# Fitting a minibinder to a DUF4258 protein

How can one small protein satisfy a surface that mixes greasy side chains, exposed backbone and charges of both signs? Nonpolar groups favor burial, while polar groups need new partners when they lose water. This site, on a DUF4258 domain-containing protein from Paenibacillaceae, poses both demands.

Target sequence: MNQDDAILKVIKKLSDLGSYILTNHATDQRIVRGMSIQDVEDVLCNPTKIIRTDVINSISTYKIEGGFKKQRLAVEISGQNVVIVITAMD

Starting binder: MLRPLTPEEEREMKAFTAVIGQMAAQIAAAFMNGDEELAKRLRKENHANRLEKDKLREKYRLQ

Backbone model:
């Protein structure tokens, strides 16, 4: 199993548990893009690939794609095992 | 177009987000401790919190 697949499994596991949060910015962005909470949850619980990984100050931000609508989110995984949705994108 | 939040609205939204984030961490911790009943209860409570936060954000955006 490669590193991307391992990261996607962690995101899915934590999201299925409900261990996720949207930042206020991500909430604004999902509303602007017409994404429901259910759309966000569909991506988080059904991630299919990592589009890119950005590392800043040893913190990895993952741009993931997933869900039925193949929508994209930028996420981080906190040290407290919370998936943090940083923004929503196309 | 969505208008910027006022400072009071931002404070309220940040406080709500902090509560949800803290409970999300508690869910992961409960699962890792093998307390699935607690994890399920917290998941239900926090799902409701997320819905309330979204309703509040939508309300502020429409004013």
């Amino acid at each position: 199993m490669n590193q991307d697949d391992a990261i996607l499994k962690v995101i899915k596991k934590l999201s299925d548990l409900g261990s996720y949060i949207l930042t206020n910015h991500a909430t604004d962005q999902r509303i602007v893009r017409g994404m429901s909470i259910q759309d966000v949850e569909d991506v988080l619980c059904n991630p299919t690939k990592i589009i890119r990984t950005d590392v800043i100050n040893s913190i990895s931000t993952y741009k993931i794609e997933g869900g039925f609508k193949k929508q994209r989110l930028a996420v981080e995984i906190s040290g407290q095992n919370v998936v943090i949705v940083i923004t929503a994108m196309d | 177009m969505l208008r910027p939040l006022t400072p009071e609205e931002e404070r309220e939204m940040k406080a709500f987000t902090a509560v949800i984030g803290q409970m999300a961490a508690q869910i992961a911790a409960a699962f890792m401790n093998g307390d699935e009943e607690l994890a399920k209860r917290l998941r239900k409570e926090n799902h409701a919190n997320r819905l309330e936060k979204d309703k509040l954000r939508e309300k502020y955006r429409l004013q």

Nothing here is measured: all structures and outcomes are computer predictions.

The binder has 63 residues and presents two helices. Each design alters the parent, the best design so far. Changed residues are always the binder's, and their contact partners the target's.

## Leucine 2 to phenylalanine, alanine 25 to glycine, glutamate 58 to arginine

Problem: Leu2 rests on target Ile31 and Val32, Ala25 meets Gln80, and Glu58 grazes Ile31. What happens?

Solution: The calculation strongly disfavors this design. Phe2 keeps only Ile31, Gly25 scarcely reaches the target, and Arg58 approaches target Arg30. Lost packing and charge repulsion may both contribute.

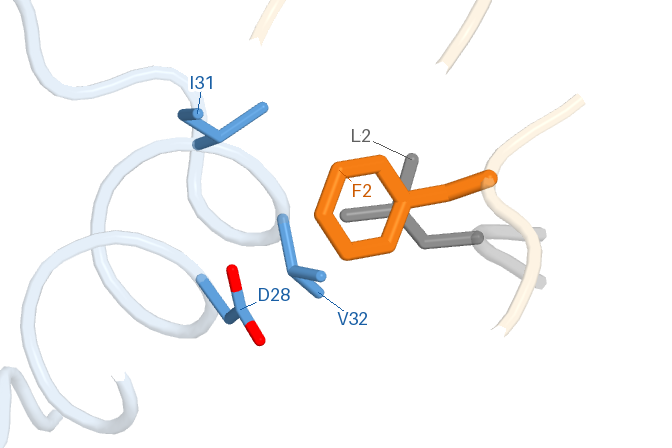
Leucine 2 (gray) to phenylalanine (orange), with target Asp28, Ile31 and Val32 (blue). These views use one predicted model apiece and draw its polar contacts as dashes; the discussion ignores those that don't recur across predictions.

## Threonine 17 to tryptophan, alanine 25 to valine, phenylalanine 31 to leucine

Problem: Thr17 touches target Ile21 and hydrogen-bonds to Asn24. Ala25 meets Gln80, and Phe31 covers Lys13 and Leu17. How do the replacements fare?

Solution: The modelled interface deteriorates sharply, leaving no reliable pose. Tryptophan may be too large for threonine's place.

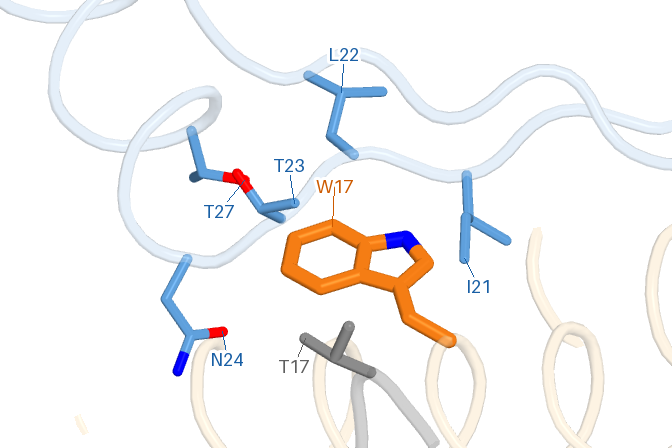
Threonine 17 to tryptophan, with target Ile21 and Asn24.

## Lysine 14 to arginine, isoleucine 27 to histidine, phenylalanine 31 to histidine

Problem: Lys14 brushes target Asn24, Ile27 contacts Leu17, and Phe31 covers Leu17 and Lys13. Does histidine suit this patch?

Solution: The design is far inferior by the score. The binder shifts, and no new side chain holds a contact. Polar rings probably cover leucine poorly.

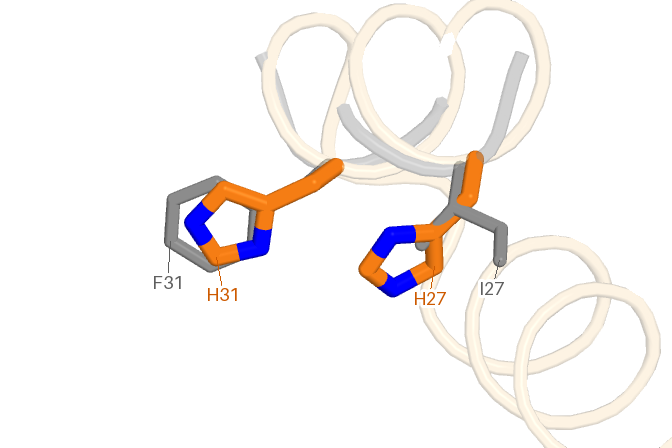
Isoleucine 27 and phenylalanine 31 to histidine, with the old binder overlaid on the new pose.

## Threonine 17 to phenylalanine, arginine 43 to alanine, lysine 53 to proline

Problem: Thr17 hydrogen-bonds to target Asn24, Arg43 to the Asp16 backbone, and Lys53 to Thr27 and the Leu22 backbone. What follows?

Solution: The design is heavily disfavored and has no dependable placement. All these side-chain bonds become impossible, and proline may distort the second helix.

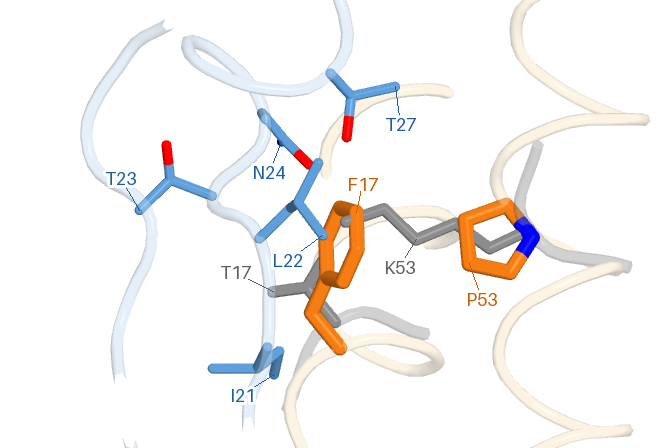
Threonine 17 to phenylalanine and lysine 53 to proline, with target Leu22, Asn24 and Thr27.

## Glutamate 10 to methionine, alanine 25 to tryptophan, aspartate 54 to alanine

Problem: Glu10 has no regular partner, Ala25 meets target Gln80, and Asp54 pairs with Arg30 and touches Ile37. Does nonpolar character help?

Solution: The score falls steeply, and the model cannot dock the binder convincingly. Tryptophan plausibly overfills alanine's space.

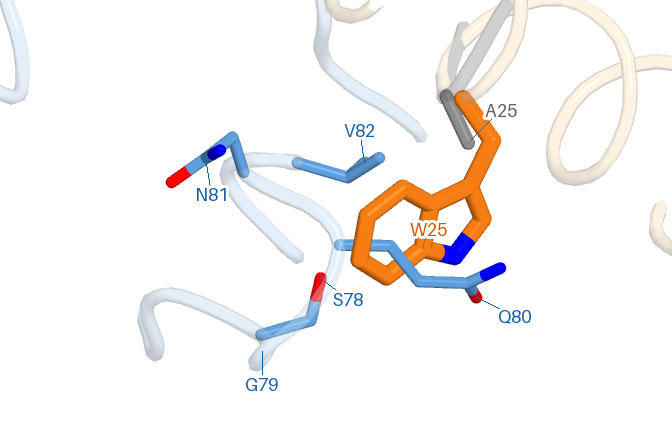
Alanine 25 to tryptophan, overlaid on the parent's pose near target Gln80 and Asn81.

## Methionine 13 to asparagine, lysine 53 to leucine, arginine 57 to phenylalanine

Problem: Met13 skims target Asn24, and Lys53 bonds to Leu22 and Thr27. Arg57 lies along Thr27 and Ile31 and pairs with Asp28. What is the net effect?

Solution: The modelled interface deteriorates greatly. Asn13 bonds to Asn24, but binder Thr17 stops doing so, and Leu53 and Phe57 find no steady partner. This polar stretch apparently prefers hydrogen-bond donors.

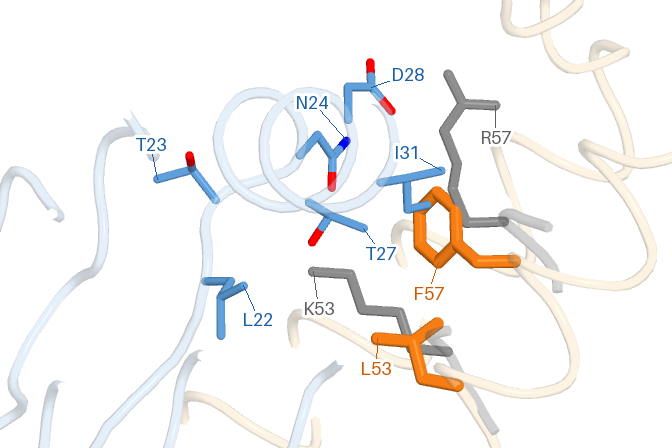
Lysine 53 to leucine and arginine 57 to phenylalanine, with target Leu22, Thr27 and Asp28.

## Isoleucine 20 to leucine, isoleucine 27 to histidine, methionine 32 to lysine

Problem: The old residues contact target Ile21, Leu17 and Asn81, respectively. How does the first helix respond?

Solution: The design is inferior by the score. All these contacts vanish, and binder Ala24 leaves Ser19. New contacts on the second helix seem not to compensate.

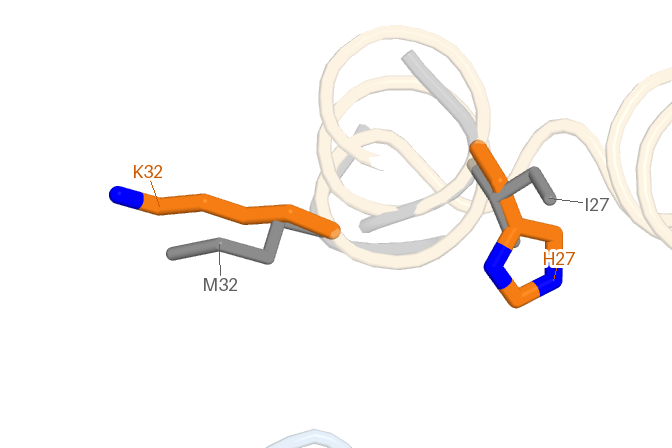
Isoleucine 27 to histidine and methionine 32 to lysine, with the old binder overlaid on the new pose.

## Alanine 25 to valine, arginine 50 to histidine, lysine 53 to glutamate

Problem: Ala25 meets target Gln80. Arg50 bonds to the backbone of Gly18 and Tyr20, and Lys53 to that of Leu22. Can other polar groups serve?

Solution: The calculation disfavors this design by a wide margin, with no trustworthy pose. Histidine may fall short, and glutamate cannot donate to a backbone carbonyl.

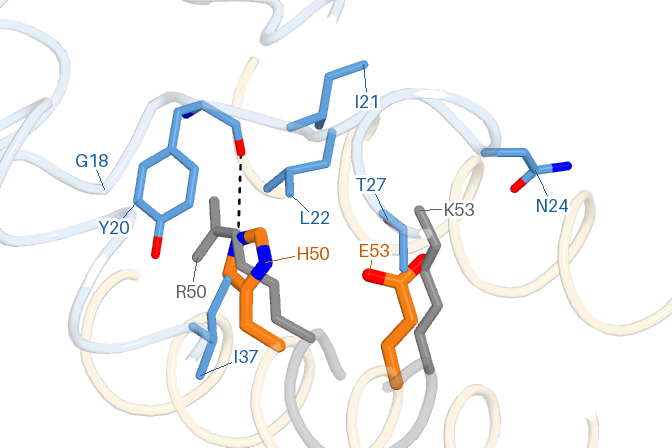
Arginine 50 to histidine and lysine 53 to glutamate, with target Gly18, Tyr20 and Leu22.

## Arginine 50 to lysine, aspartate 54 to leucine, lysine 55 to arginine

Problem: Arg50 bonds to target Gly18 and Tyr20, Asp54 pairs with Arg30, and Lys55 has no regular partner. What happens?

Solution: The modelled interface improves, and this design becomes the parent. Lys50 keeps the backbone bonds, Leu54 lies against Thr27 and Ile37, and Arg55 stays free. Binder Glu58 takes over Arg30, perhaps covering for the lost aspartate, while binder His47 bonds to target Glu41.

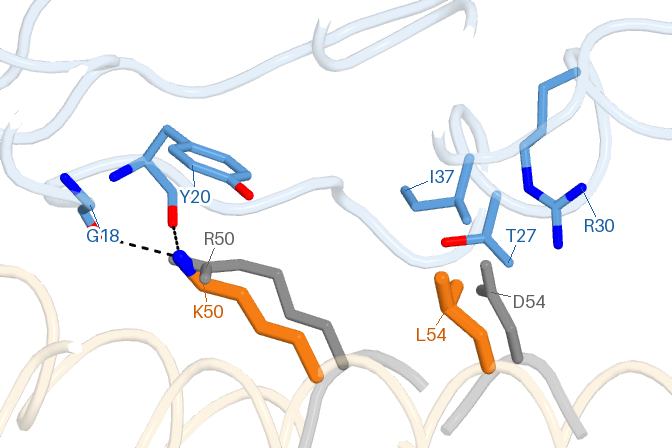
Arginine 50 to lysine and aspartate 54 to leucine, with target Tyr20, Arg30 and Ile37.

## Alanine 24 to aspartate, phenylalanine 31 to tryptophan, leucine 54 to isoleucine

Problem: Ala24 nestles against target Ser19 and Val82, Phe31 covers Lys13 and Leu17, and Leu54 touches Thr27 and Ile37. Do the replacements fit?

Solution: The result is much inferior, with no settled pose. Burying a charge at position 24 is a likely cost.

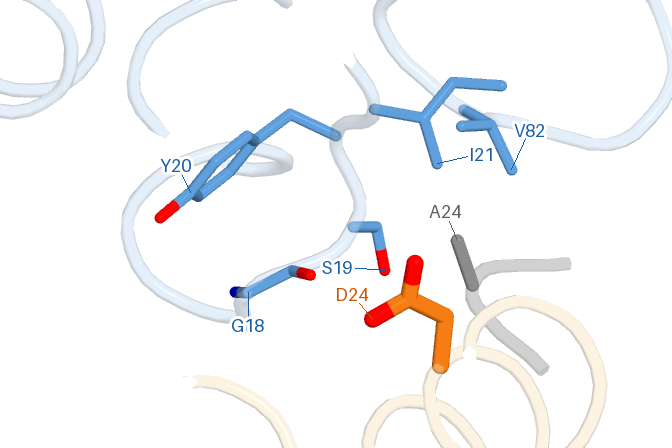
Alanine 24 to aspartate, with target Ser19 and Val82.

## Alanine 48 to glycine, leucine 54 to aspartate, arginine 57 to histidine

Problem: Ala48 lacks a partner, and Leu54 touches target Thr27 and Ile37. Arg57 lies along Asn24 and Thr27 and pairs with Asp28. What do shorter side chains do?

Solution: The calculation favors this design, making it the parent. Asp54 regains Arg30, and His57 keeps the packing while hydrogen-bonding to Asp28. Gly48 touches nothing, and the bond to target Glu41 goes. Having both Asp54 and Glu58 on Arg30 may help, though no change is tested alone.

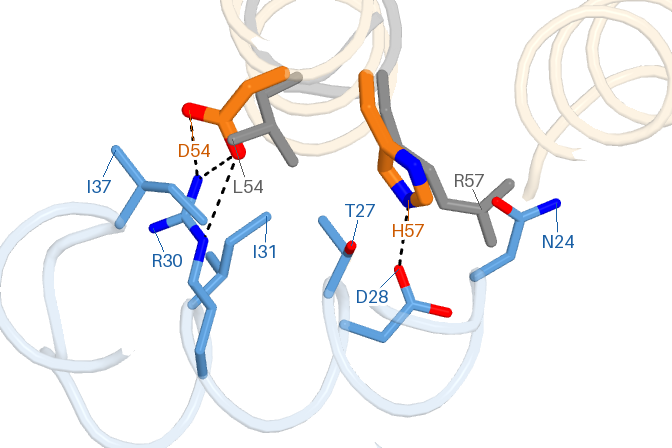
Leucine 54 to aspartate and arginine 57 to histidine, with target Thr27, Asp28 and Arg30.

## Methionine 32 to leucine, histidine 57 to tyrosine, glutamate 58 to isoleucine

Problem: Met32 contacts target Asn81, His57 bonds to Asp28, and Glu58 pairs with Arg30 while touching Ile31. How does this compare?

Solution: The modelled interface deteriorates. Tyr57 still bonds to Asp28, but Leu32 hardly reaches Asn81, and Ile58 keeps only Ile31. The missing salt bridge may matter.

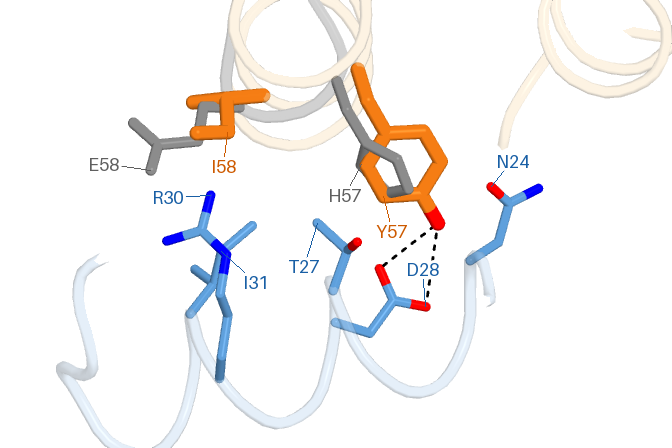
Histidine 57 to tyrosine and glutamate 58 to isoleucine, with target Asp28, Arg30 and Ile31.

## Arginine 43 to glutamine, aspartate 54 to glutamate, arginine 61 to glutamate

Problem: Arg43 bonds to the backbone of target Asp16 and Leu17, Asp54 pairs with Arg30, and Arg61 pairs with Asp28. What does more negative charge do?

Solution: By the score, the design is far inferior. Gln43 and Glu54 preserve their predecessors' bonds, so suspicion falls on Glu61, whose charge now faces Asp28.

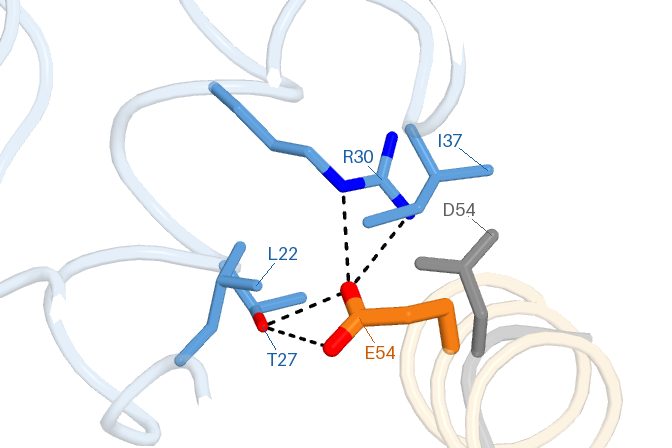
Aspartate 54 to glutamate, with target Thr27, Arg30 and Ile37.

## Isoleucine 20 to leucine, alanine 24 to valine, lysine 50 to leucine

Problem: Ile20 contacts target Ile21, Ala24 makes a backbone bond to Ser19, and Lys50 bonds to Gly18 and Tyr20. What is the outcome?

Solution: The design is strongly disfavored. All the new residues pack, but the hydrogen bonds at 24 and 50 disappear, as does binder Ala28's to Ser19. Valine may prop the helix away.

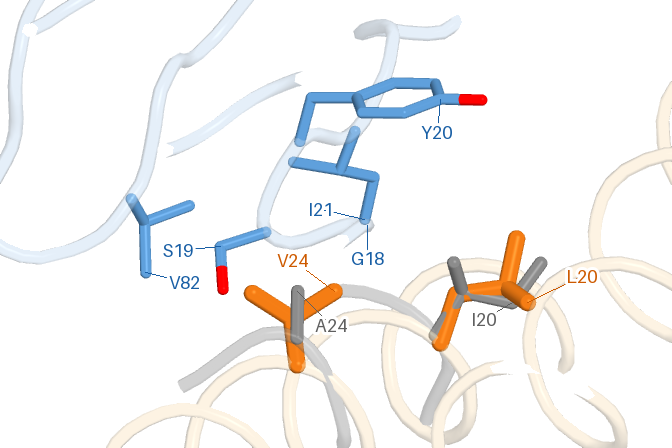
Alanine 24 to valine and isoleucine 20 to leucine, with target Ser19, Ile21 and Val82.

## Isoleucine 27 to tyrosine, glutamate 58 to aspartate, leucine 62 to phenylalanine

Problem: Ile27 contacts target Leu17, Glu58 pairs with Arg30, and Leu62 touches Ile31. Do rings and a shorter acid suit?

Solution: The score drops sharply, and the pose is uncertain. Like histidine, tyrosine may fit position 27 poorly.

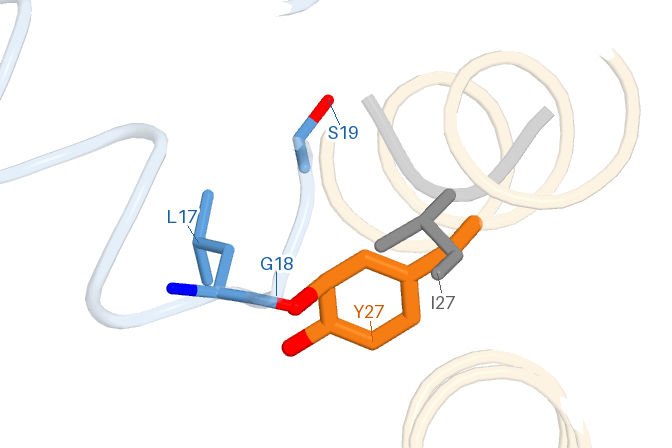
Isoleucine 27 to tyrosine, with target Leu17, Gly18 and Ser19.

## Leucine 2 to tyrosine, alanine 28 to glutamate, phenylalanine 31 to methionine

Problem: Leu2 touches target Asp28 and Val32, Ala28 bonds to Ser19 and meets Asn81, and Phe31 covers Lys13 and Leu17. What follows?

Solution: The modelled interface deteriorates severely, and no credible pose emerges. Glutamate probably lacks room where alanine sits so close.

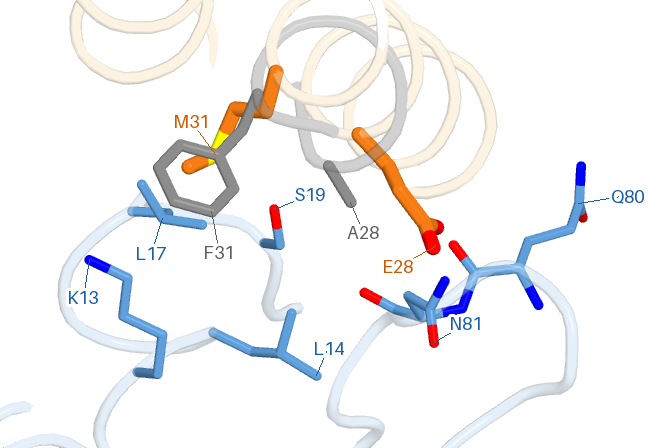
Alanine 28 to glutamate and phenylalanine 31 to methionine, overlaid on the parent's pose near target Leu17, Ser19 and Asn81.

## Phenylalanine 31 to tryptophan, lysine 53 to asparagine, glutamate 58 to serine

Problem: Phe31 covers target Lys13 and Leu17, Lys53 now bonds to Asn24, and Glu58 pairs with Arg30. How does this design fare?

Solution: The calculation disfavors it. Trp31 retains both contacts, so the cost more likely comes from Asn53 and Ser58, which lose their polar partners.

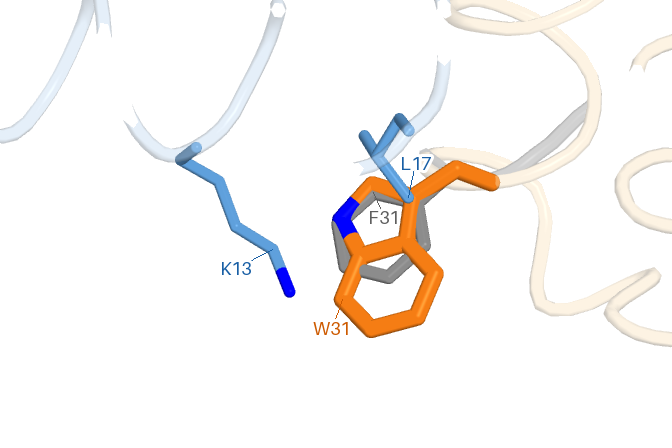
Phenylalanine 31 to tryptophan, with target Lys13 and Leu17.

## What the target asks of a binder

The best design carries alanine 48 to glycine, arginine 50 to lysine, lysine 55 to arginine and arginine 57 to histidine, with Asp54 restored. It is far superior to the start by the score, and its interface is predicted with confidence.

Final binder: MLRPLTPEEEREMKAFTAVIGQMAAQIAAAFMNGDEELAKRLRKENHGNKLEKDRLHEKYRLQ

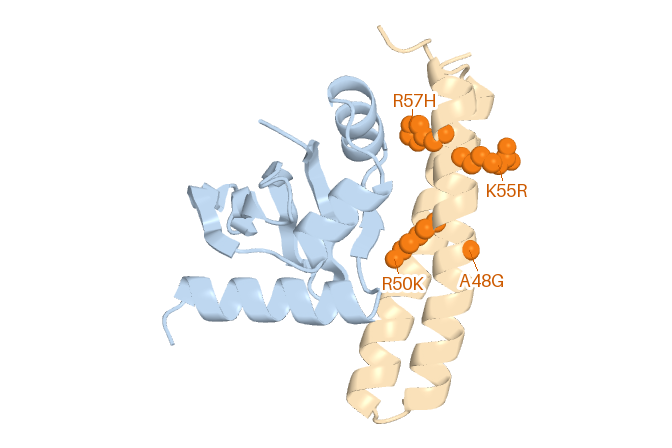
The final complex, with the target pale blue, the binder pale orange and changed side chains as orange spheres.

Because changes come in groups, preferences at single positions are inferences. On the first helix, the predictions favor alanines at 24, 25 and 28, close against target Ser19, Gln80, Asn81 and Val82. They also favor nonpolar Ile20 on Ile21, Ile27 and Phe31 on Leu17, Met32 on Asn81, and small, polar Thr17 beside Asn24.

On the second helix, they favor long donors at 43 and 50 for the target backbone, lysine at 53 for Asn24, acids at 54 and 58 for Arg30, and His57 and Arg61 for Asp28. They disfavor bulk or charge at the close-set alanines, polar rings against Leu17, nonpolar replacements for the donors, and like charges facing Asp28 or Arg30.